# Designing a nanobody against glycoprotein hormone alpha-2

The target is glycoprotein hormone alpha-2: MPMASPQTLLFCLLFLVVTEGRGQQAAIPGCHLHPFNVTVRSDRQGTCQGSHVAQACVGHCESSAFPSRYSVLVASGYRHNVTSISQCCTITGLRKVKVQLQCGGGRREELEIFTARACQCDMCRLSRY

The starting nanobody, numbered sequentially rather than by an antibody scheme, is: QVQLQESGGGLVQAGGSLRLSCAASGSTYGILSMGWYRQAPGKEREFVATILFDGSTDYADSVKGRFTISRDNAKNTVYLQMNSLKPEDTAVYYCAVNKLILGRPPTIDVYWGQGTQVTVSS

A model of the two together, with the target as the first chain:
Amino acid sequence: MPMASPQTLLFCLLFLVVTEGRGQQAAIPGCHLHPFNVTVRSDRQGTCQGSHVAQACVGHCESSAFPSRYSVLVASGYRHNVTSISQCCTITGLRKVKVQLQCGGGRREELEIFTARACQCDMCRLSRY
Amino acid sequence: QVQLQESGGGLVQAGGSLRLSCAASGSTYGILSMGWYRQAPGKEREFVATILFDGSTDYADSVKGRFTISRDNAKNTVYLQMNSLKPEDTAVYYCAVNKLILGRPPTIDVYWGQGTQVTVSS
Repeated sequence: MPMASPQTLLFCLLFLVVTEGRGQQAAIPGCHLHPFNVTVRSDRQGTCQGSHVAQACVGHCESSAFPSRYSVLVASGYRHNVTSISQCCTITGLRKVKVQLQCGGGRREELEIFTARACQCDMCRLSRY
Repeated sequence: QVQLQESGGGLVQAGGSLRLSCAASGSTYGILSMGWYRQAPGKEREFVATILFDGSTDYADSVKGRFTISRDNAKNTVYLQMNSLKPEDTAVYYCAVNKLILGRPPTIDVYWGQGTQVTVSS
């Protein structure tokens, strides 16, 4: 099933979904800002566009599974004998940036877009879109 | 393709209030932000307010404390509550929607409404 929301897809672009075991001391942290080129187009007149280096969050986050504590076993009627914890590489802050667009006739226009300012491994979130 | 329908403009006395609405329809997946710009005759278009997909908001300094932007996600509709209006708020107000198009490279497309006139008489 595709995650149909582009906001969800933007967050998915920020995650490397590869889960690594803990066989060695993992490089930490696994979730960092990375630059990406984005094209911004304004179609009111159909003629303005520009490129900007935006920031995304990209990386790996820890996922763990371990035998459930006895209290969890009892509470679940012994149905949940494994406890799993997963984290996702997530944007934790946004920054407003101004983008210059080139329009026909040598004119320039300015628009504001938002980009990632900070990244963190955090509990994964469901898309609301 | 995103279609934007604006409403709520008009003539109001200084100190009064108006509420603008902008409903987005069509291909609404990928909307990162919805917001408002305004343009007075002979002037450049200026940023007014925006609301992002995570609910955070931003305002131009000239409208902070007087204007409030909000969004109804179920209806893909953004609202601009404009209070304590001043004659310098007179302008055509444009709804703008930033939509992310995934690709290589990714693109942000900005869609505009046709505008709604707000006139504040002294």

All structures and binding effects here are computed predictions, not experimental findings.

## Design 1

In the starting binder, our first baseline, CDR1's L32 has no steady contact. In CDR3, T107 rests on target T39 and R41, while V110 touches target L111 and forms backbone hydrogen bonds with R41 and D43. Does L32Y/T107N/V110T help or harm?

Result: It harms predicted binding, and no reliable pose emerges. Polar threonine may suit target L111 poorly, but any of the three mutations could be responsible.

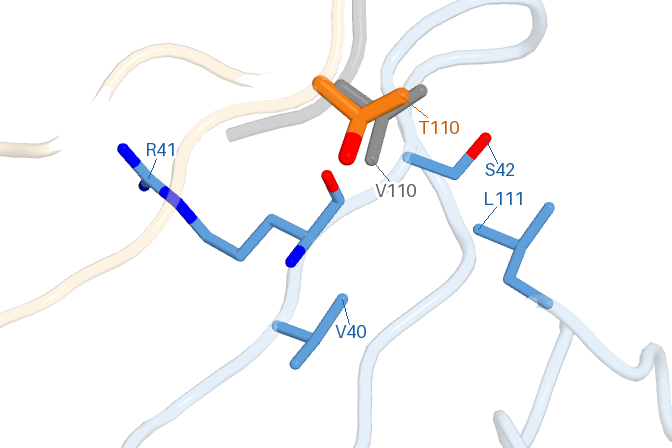
V110T overlaid on the baseline pose near target V40, R41, S42 and L111, with the old side chain gray, the new one orange and the target blue. These views use one predicted model apiece and draw its polar contacts as dashes; the text follows the consensus of the predictions, so the two can differ.

## Design 2

Binder G30 has no lasting contact, CDR2's F53 lies against target Y129 and hydrogen-bonds to it, and D109 forms a salt bridge with target R41. True or false: G30S/F53W/D109H strengthens binding?

Result: False; predicted binding weakens, and placement becomes uncertain. Losing the acid opposite R41 is one plausible cause.

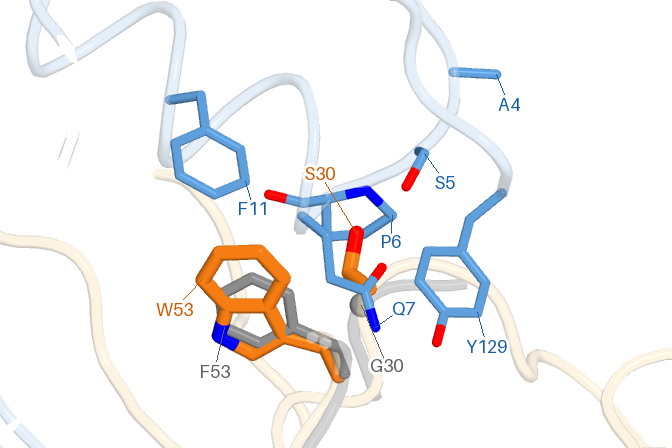
F53W and G30S overlaid on the baseline pose, with target P6, F11 and Y129.

## Design 3

CDR3's N98 only grazes target E112 and I113. Which way does N98K move binding?

Result: Sharply upward in the prediction, making this the baseline. K98 itself just brushes target E112. Binder Y37 gains a hydrogen bond to E112 and F53 reaches target I91, while binder V110 and W112 lose contacts along target S42 to R44. A positive charge may suit the acidic E112, though the contacts hardly explain so large a gain.

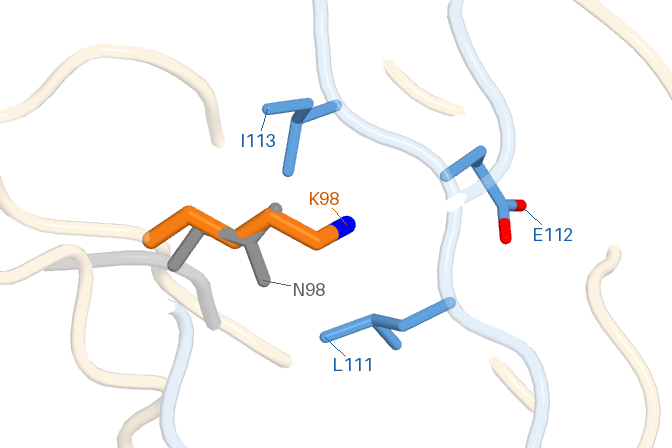
N98K beside target L111, E112 and I113.

## Design 4

Y111, at the end of CDR3, leans on target R44. Does Y111W help or harm?

Result: Neither, really, in the model, so the baseline stays. Tryptophan keeps that contact, although binder F53 loses target I91. Either aromatic ring can probably lie against the arginine.

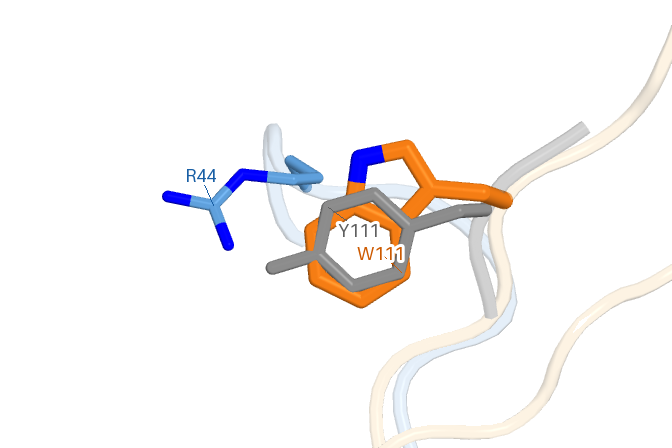
Y111W beside target R44.

## Design 5

CDR2's D54 skims target L94, and binder Y111 contacts target R44. True or false: D54S/Y111D strengthens binding?

Result: False; predicted binding falls steeply, with no dependable pose. An acid might seem a natural partner for R44, but the ring's broad surface may matter more. D54S could also contribute.

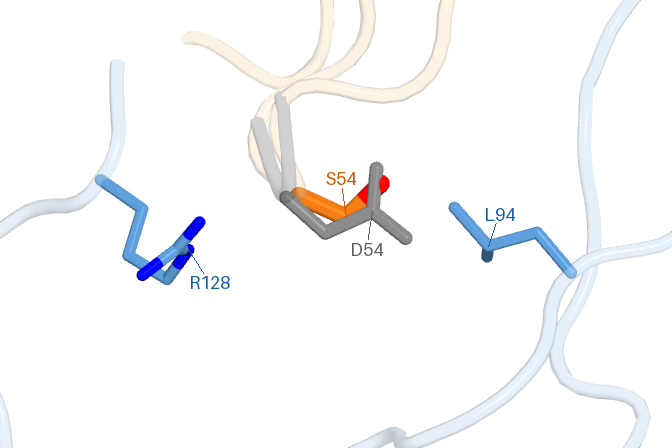
D54S overlaid on the baseline pose near target L94 and R128.

## Design 6

Binder I31 touches target Y129, L52 nestles against target L94 and F114, and D109 pairs with target R41. Which way does I31Y/L52Y/D109F move binding?

Result: Far downward in the model, which cannot place the binder reliably. Three aromatic rings may crowd the interface, and phenylalanine cannot form the salt bridge.

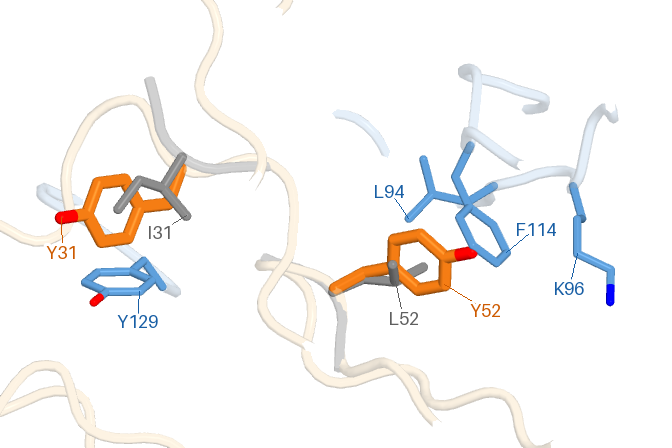
L52Y and I31Y overlaid on the baseline pose near target L94, F114 and Y129.

## Design 7

Binder D54 makes only glancing contact with target L94. Does D54P help or harm?

Result: It greatly harms predicted binding, leaving no trustworthy pose. With so little contact to lose, the likelier explanation is that proline's rigid backbone distorts CDR2.

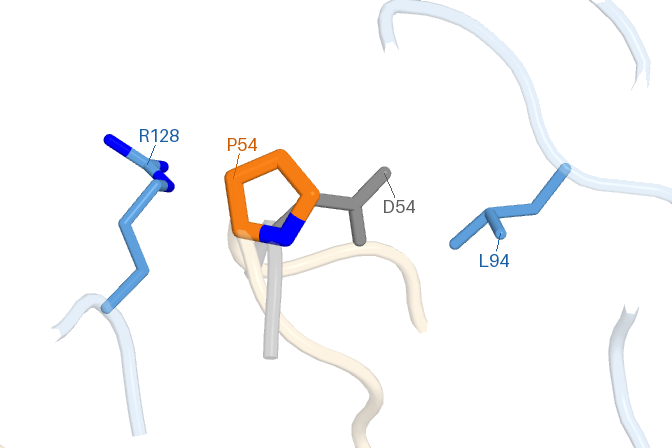
D54P overlaid on the baseline pose near target L94 and R128.

## Design 8

CDR2's D58 forms a salt bridge with target K96 and touches F114. CDR3's I108 sits against target V38, V40 and I113, its backbone bonded to T39 and R41, while binder Y111 meets target R44. True or false: D58K/I108F/Y111D strengthens binding?

Result: False; predicted binding is much weaker and the pose unresolved. Lysine could repel target K96, phenylalanine could overfill isoleucine's space, and the ring beside R44 is gone again.

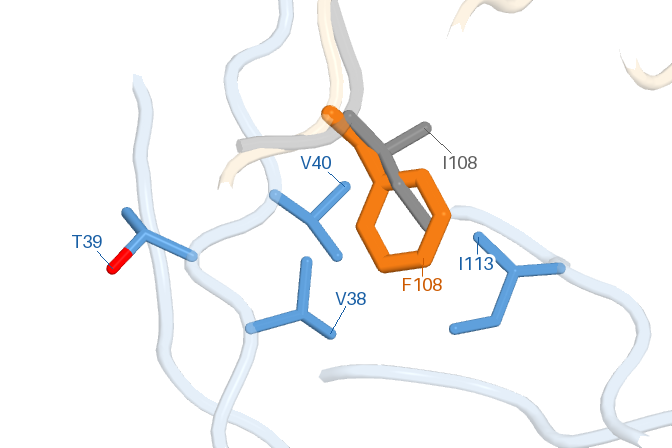
I108F overlaid on the baseline pose near target V38, V40 and I113.

## Design 9

Binder D54 grazes target L94, CDR3's L100 has no steady partner, and D109 pairs with target R41. Which way does D54N/L100F/D109E move binding?

Result: Upward in the prediction, and all three join the baseline. F100 now meets target F36, E109 keeps the salt bridge while reaching target D43 and R44, and N54 still grazes L94. Binder F53 loses target I91, and I108 loses V40. Aromatic packing and a longer acid may both help, but their shares are unknown.

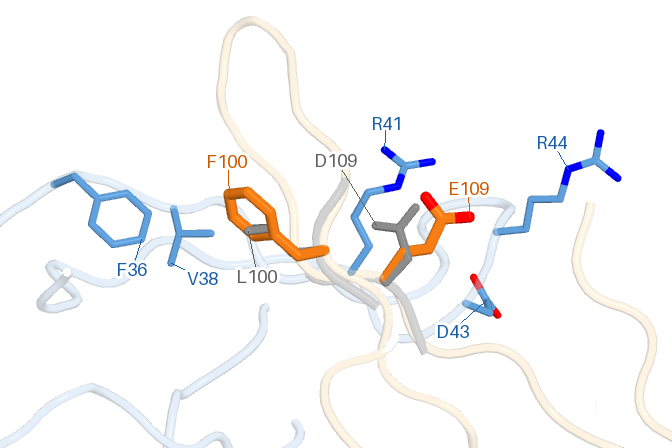
D109E and L100F with target F36, R41, D43 and R44.

## Design 10

Binder D58 pairs with target K96, K98 now rests on target L111, and I108 contacts target V38 and I113. Does D58N/K98Y/I108V help or harm?

Result: It harms predicted binding severely, and no clear pose survives. Two charges disappear and a hydrophobic side chain shrinks; any of these could matter.

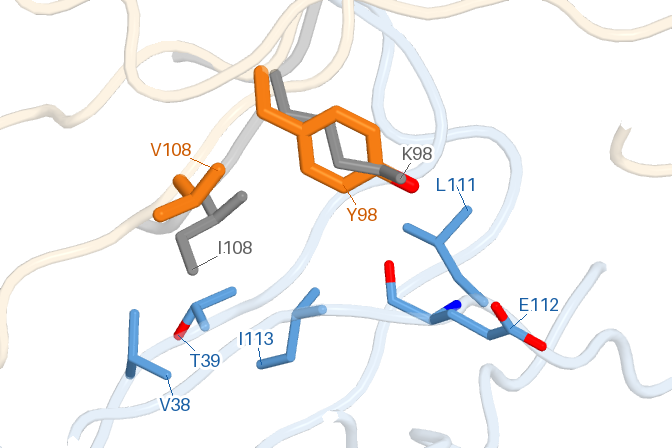
I108V and K98Y overlaid on the baseline pose near target V38, L111, E112 and I113.

## Design 11

Binder T107 lies across target T39 and R41. True or false: T107V strengthens binding?

Result: False; predicted binding is essentially unchanged, and the baseline stands. Similarly shaped valine keeps both contacts, suggesting that threonine's hydroxyl is dispensable.

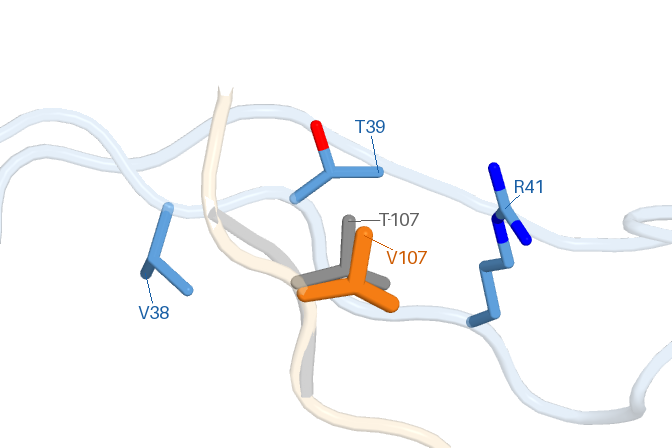
T107V beside target V38, T39 and R41.

## Design 12

Binder E109 forms a salt bridge with target R41 and touches D43 and R44. Which way does E109R move binding?

Result: Steeply downward in the model, with no credible pose. Reversing the charge removes the bridge and probably brings repulsion from both target arginines.

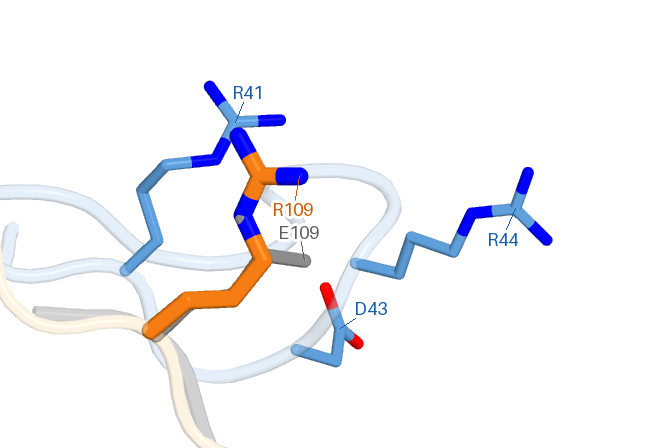
E109R overlaid on the baseline pose near target R41, D43 and R44.

## Design 13

Binder D58 pairs with target K96, and I108 fits against target V38 and I113. Does D58T/I108S help or harm?

Result: It harms predicted binding badly, and the binder finds no settled position. Small polar residues presumably replace neither the salt bridge nor the hydrophobic packing. These two positions have always changed together, so their effects cannot be separated.

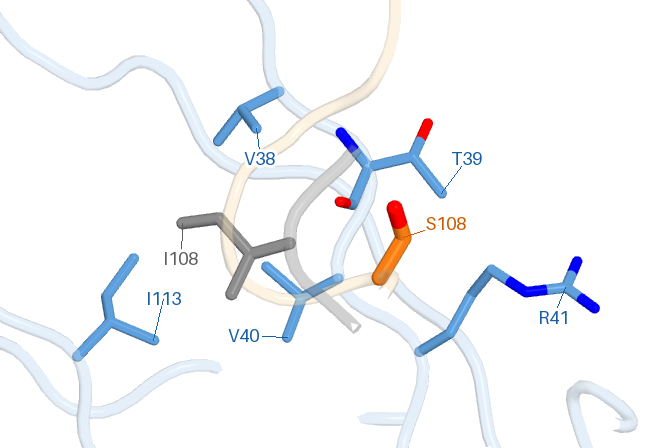
I108S overlaid on the baseline pose near target V38, V40 and I113.

## Design 14

Binder L52 touches target F114, and E109 pairs with target R41. True or false: L52Y/E109H strengthens binding?

Result: False; predicted binding drops sharply, without a reliable pose. Tyrosine may be too bulky beside F114, though losing the acid could be enough by itself.

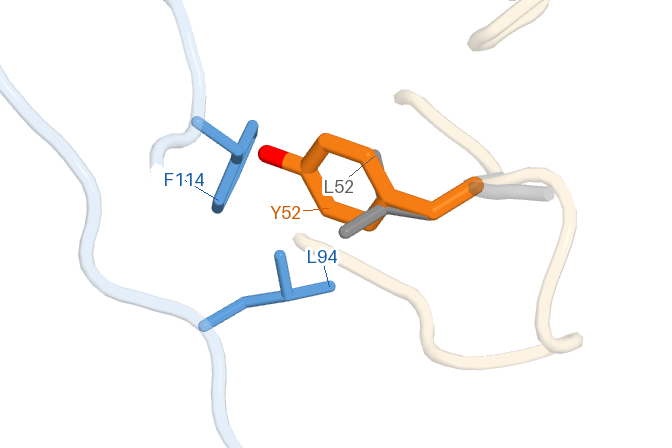
L52Y overlaid on the baseline pose near target L94 and F114.

## Design 15

CDR3's L102 makes no lasting contact, while T107 lies on target T39 and R41. Which way does L102R/T107V move binding?

Result: Upward in the prediction, giving a new baseline. V107 keeps threonine's contacts, binder F53 regains target I91, and binder P106 adds target V38. T107V alone was neutral, which points to L102R or the combination. R102 has no steady partner, so direct contact does not explain its role.

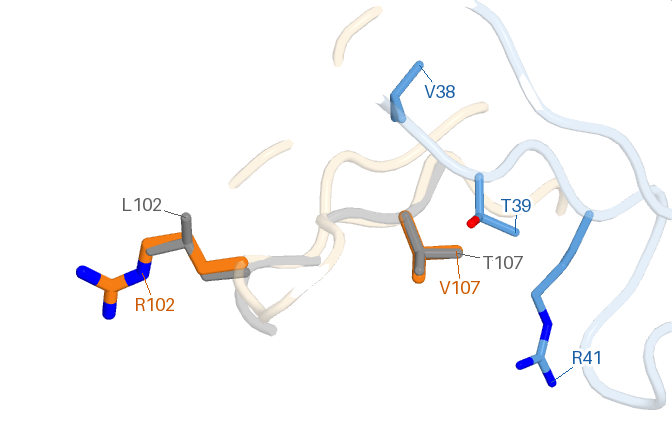
T107V and L102R with target V38, T39 and R41.

## Design 16

CDR2's S56 has no consistent contact with the target. Does S56K help or harm?

Result: Neither, really, in the model, and serine stays. Lysine just brushes target L94 and F114, while binder F53 loses target I91. This position seems peripheral.

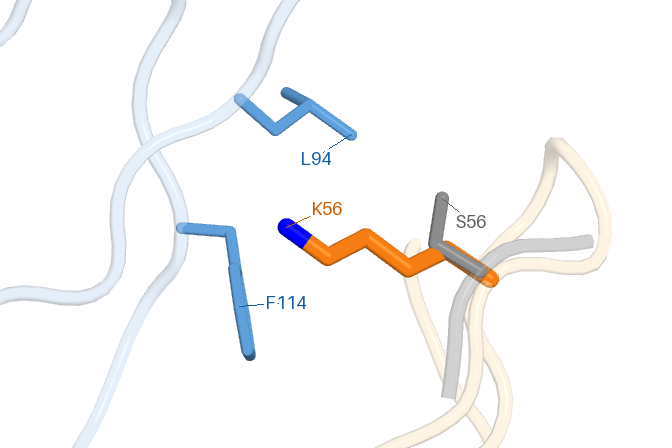
S56K near target L94 and F114.

## Design 17

CDR3's K99 has no steady partner, while E109 pairs with target R41 and touches D43 and R44. True or false: K99R/E109D strengthens binding?

Result: False; predicted binding weakens, so the baseline stays. R99 also lacks a partner, and D109 keeps the bridge but no longer reaches D43 or R44. Binder Y37 and W112 replace K98 against target L111, and I108 regains target V40. Glutamate's extra reach probably matters, though K99R may contribute.

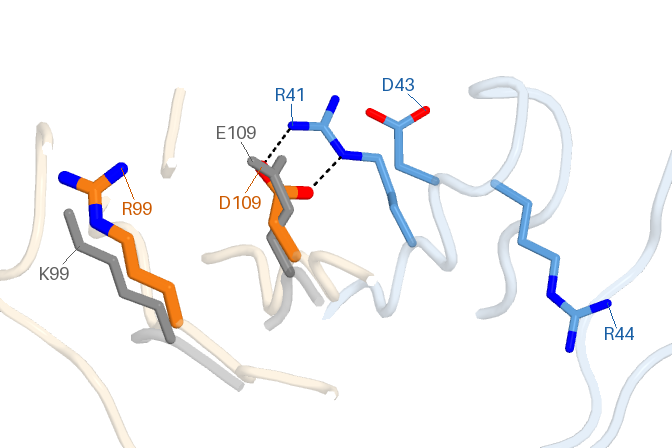
E109D and K99R with target R41, D43 and R44.

## What this target wants

The best overall is design 15, carrying D54N/N98K/L100F/L102R/T107V/D109E. It is predicted to bind far better than the start, with a confidently modelled interface.

Its sequence is: QVQLQESGGGLVQAGGSLRLSCAASGSTYGILSMGWYRQAPGKEREFVATILFNGSTDYADSVKGRFTISRDNAKNTVYLQMNSLKPEDTAVYYCAVKKFIRGRPPVIEVYWGQGTQVTVSS

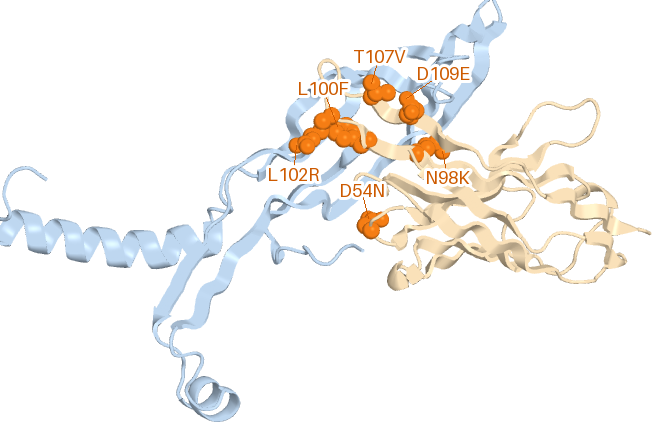
The final complex, with the target pale blue, the binder pale orange and the mutated side chains as orange spheres.

The predictions favor a CDR3 that runs alongside the target's strand, with binder residues 106, 108 and 110 making backbone hydrogen bonds to target T39 and R41. They favor isoleucine at 108 against target V38 and I113, threonine or valine at 107, an acid at 109 (probably best as glutamate) for target R41, and an aromatic ring at 111 for target R44. Lysine at 98, beside target L111, gives the clearest single gain. Phenylalanine at 100, against target F36, and arginine at 102 have support only in combinations.

In CDR2, the predictions favor keeping hydrophobic L52 and F53 on the target's I91, L94 and F114 patch, and D58 opposite target K96, though none was changed alone.

The clearest things to avoid are proline at binder position 54 and arginine at 109. Designs that otherwise remove the acid at 109, alter 58 and 108 together, or introduce L52Y or Y111D also fare poorly in the model.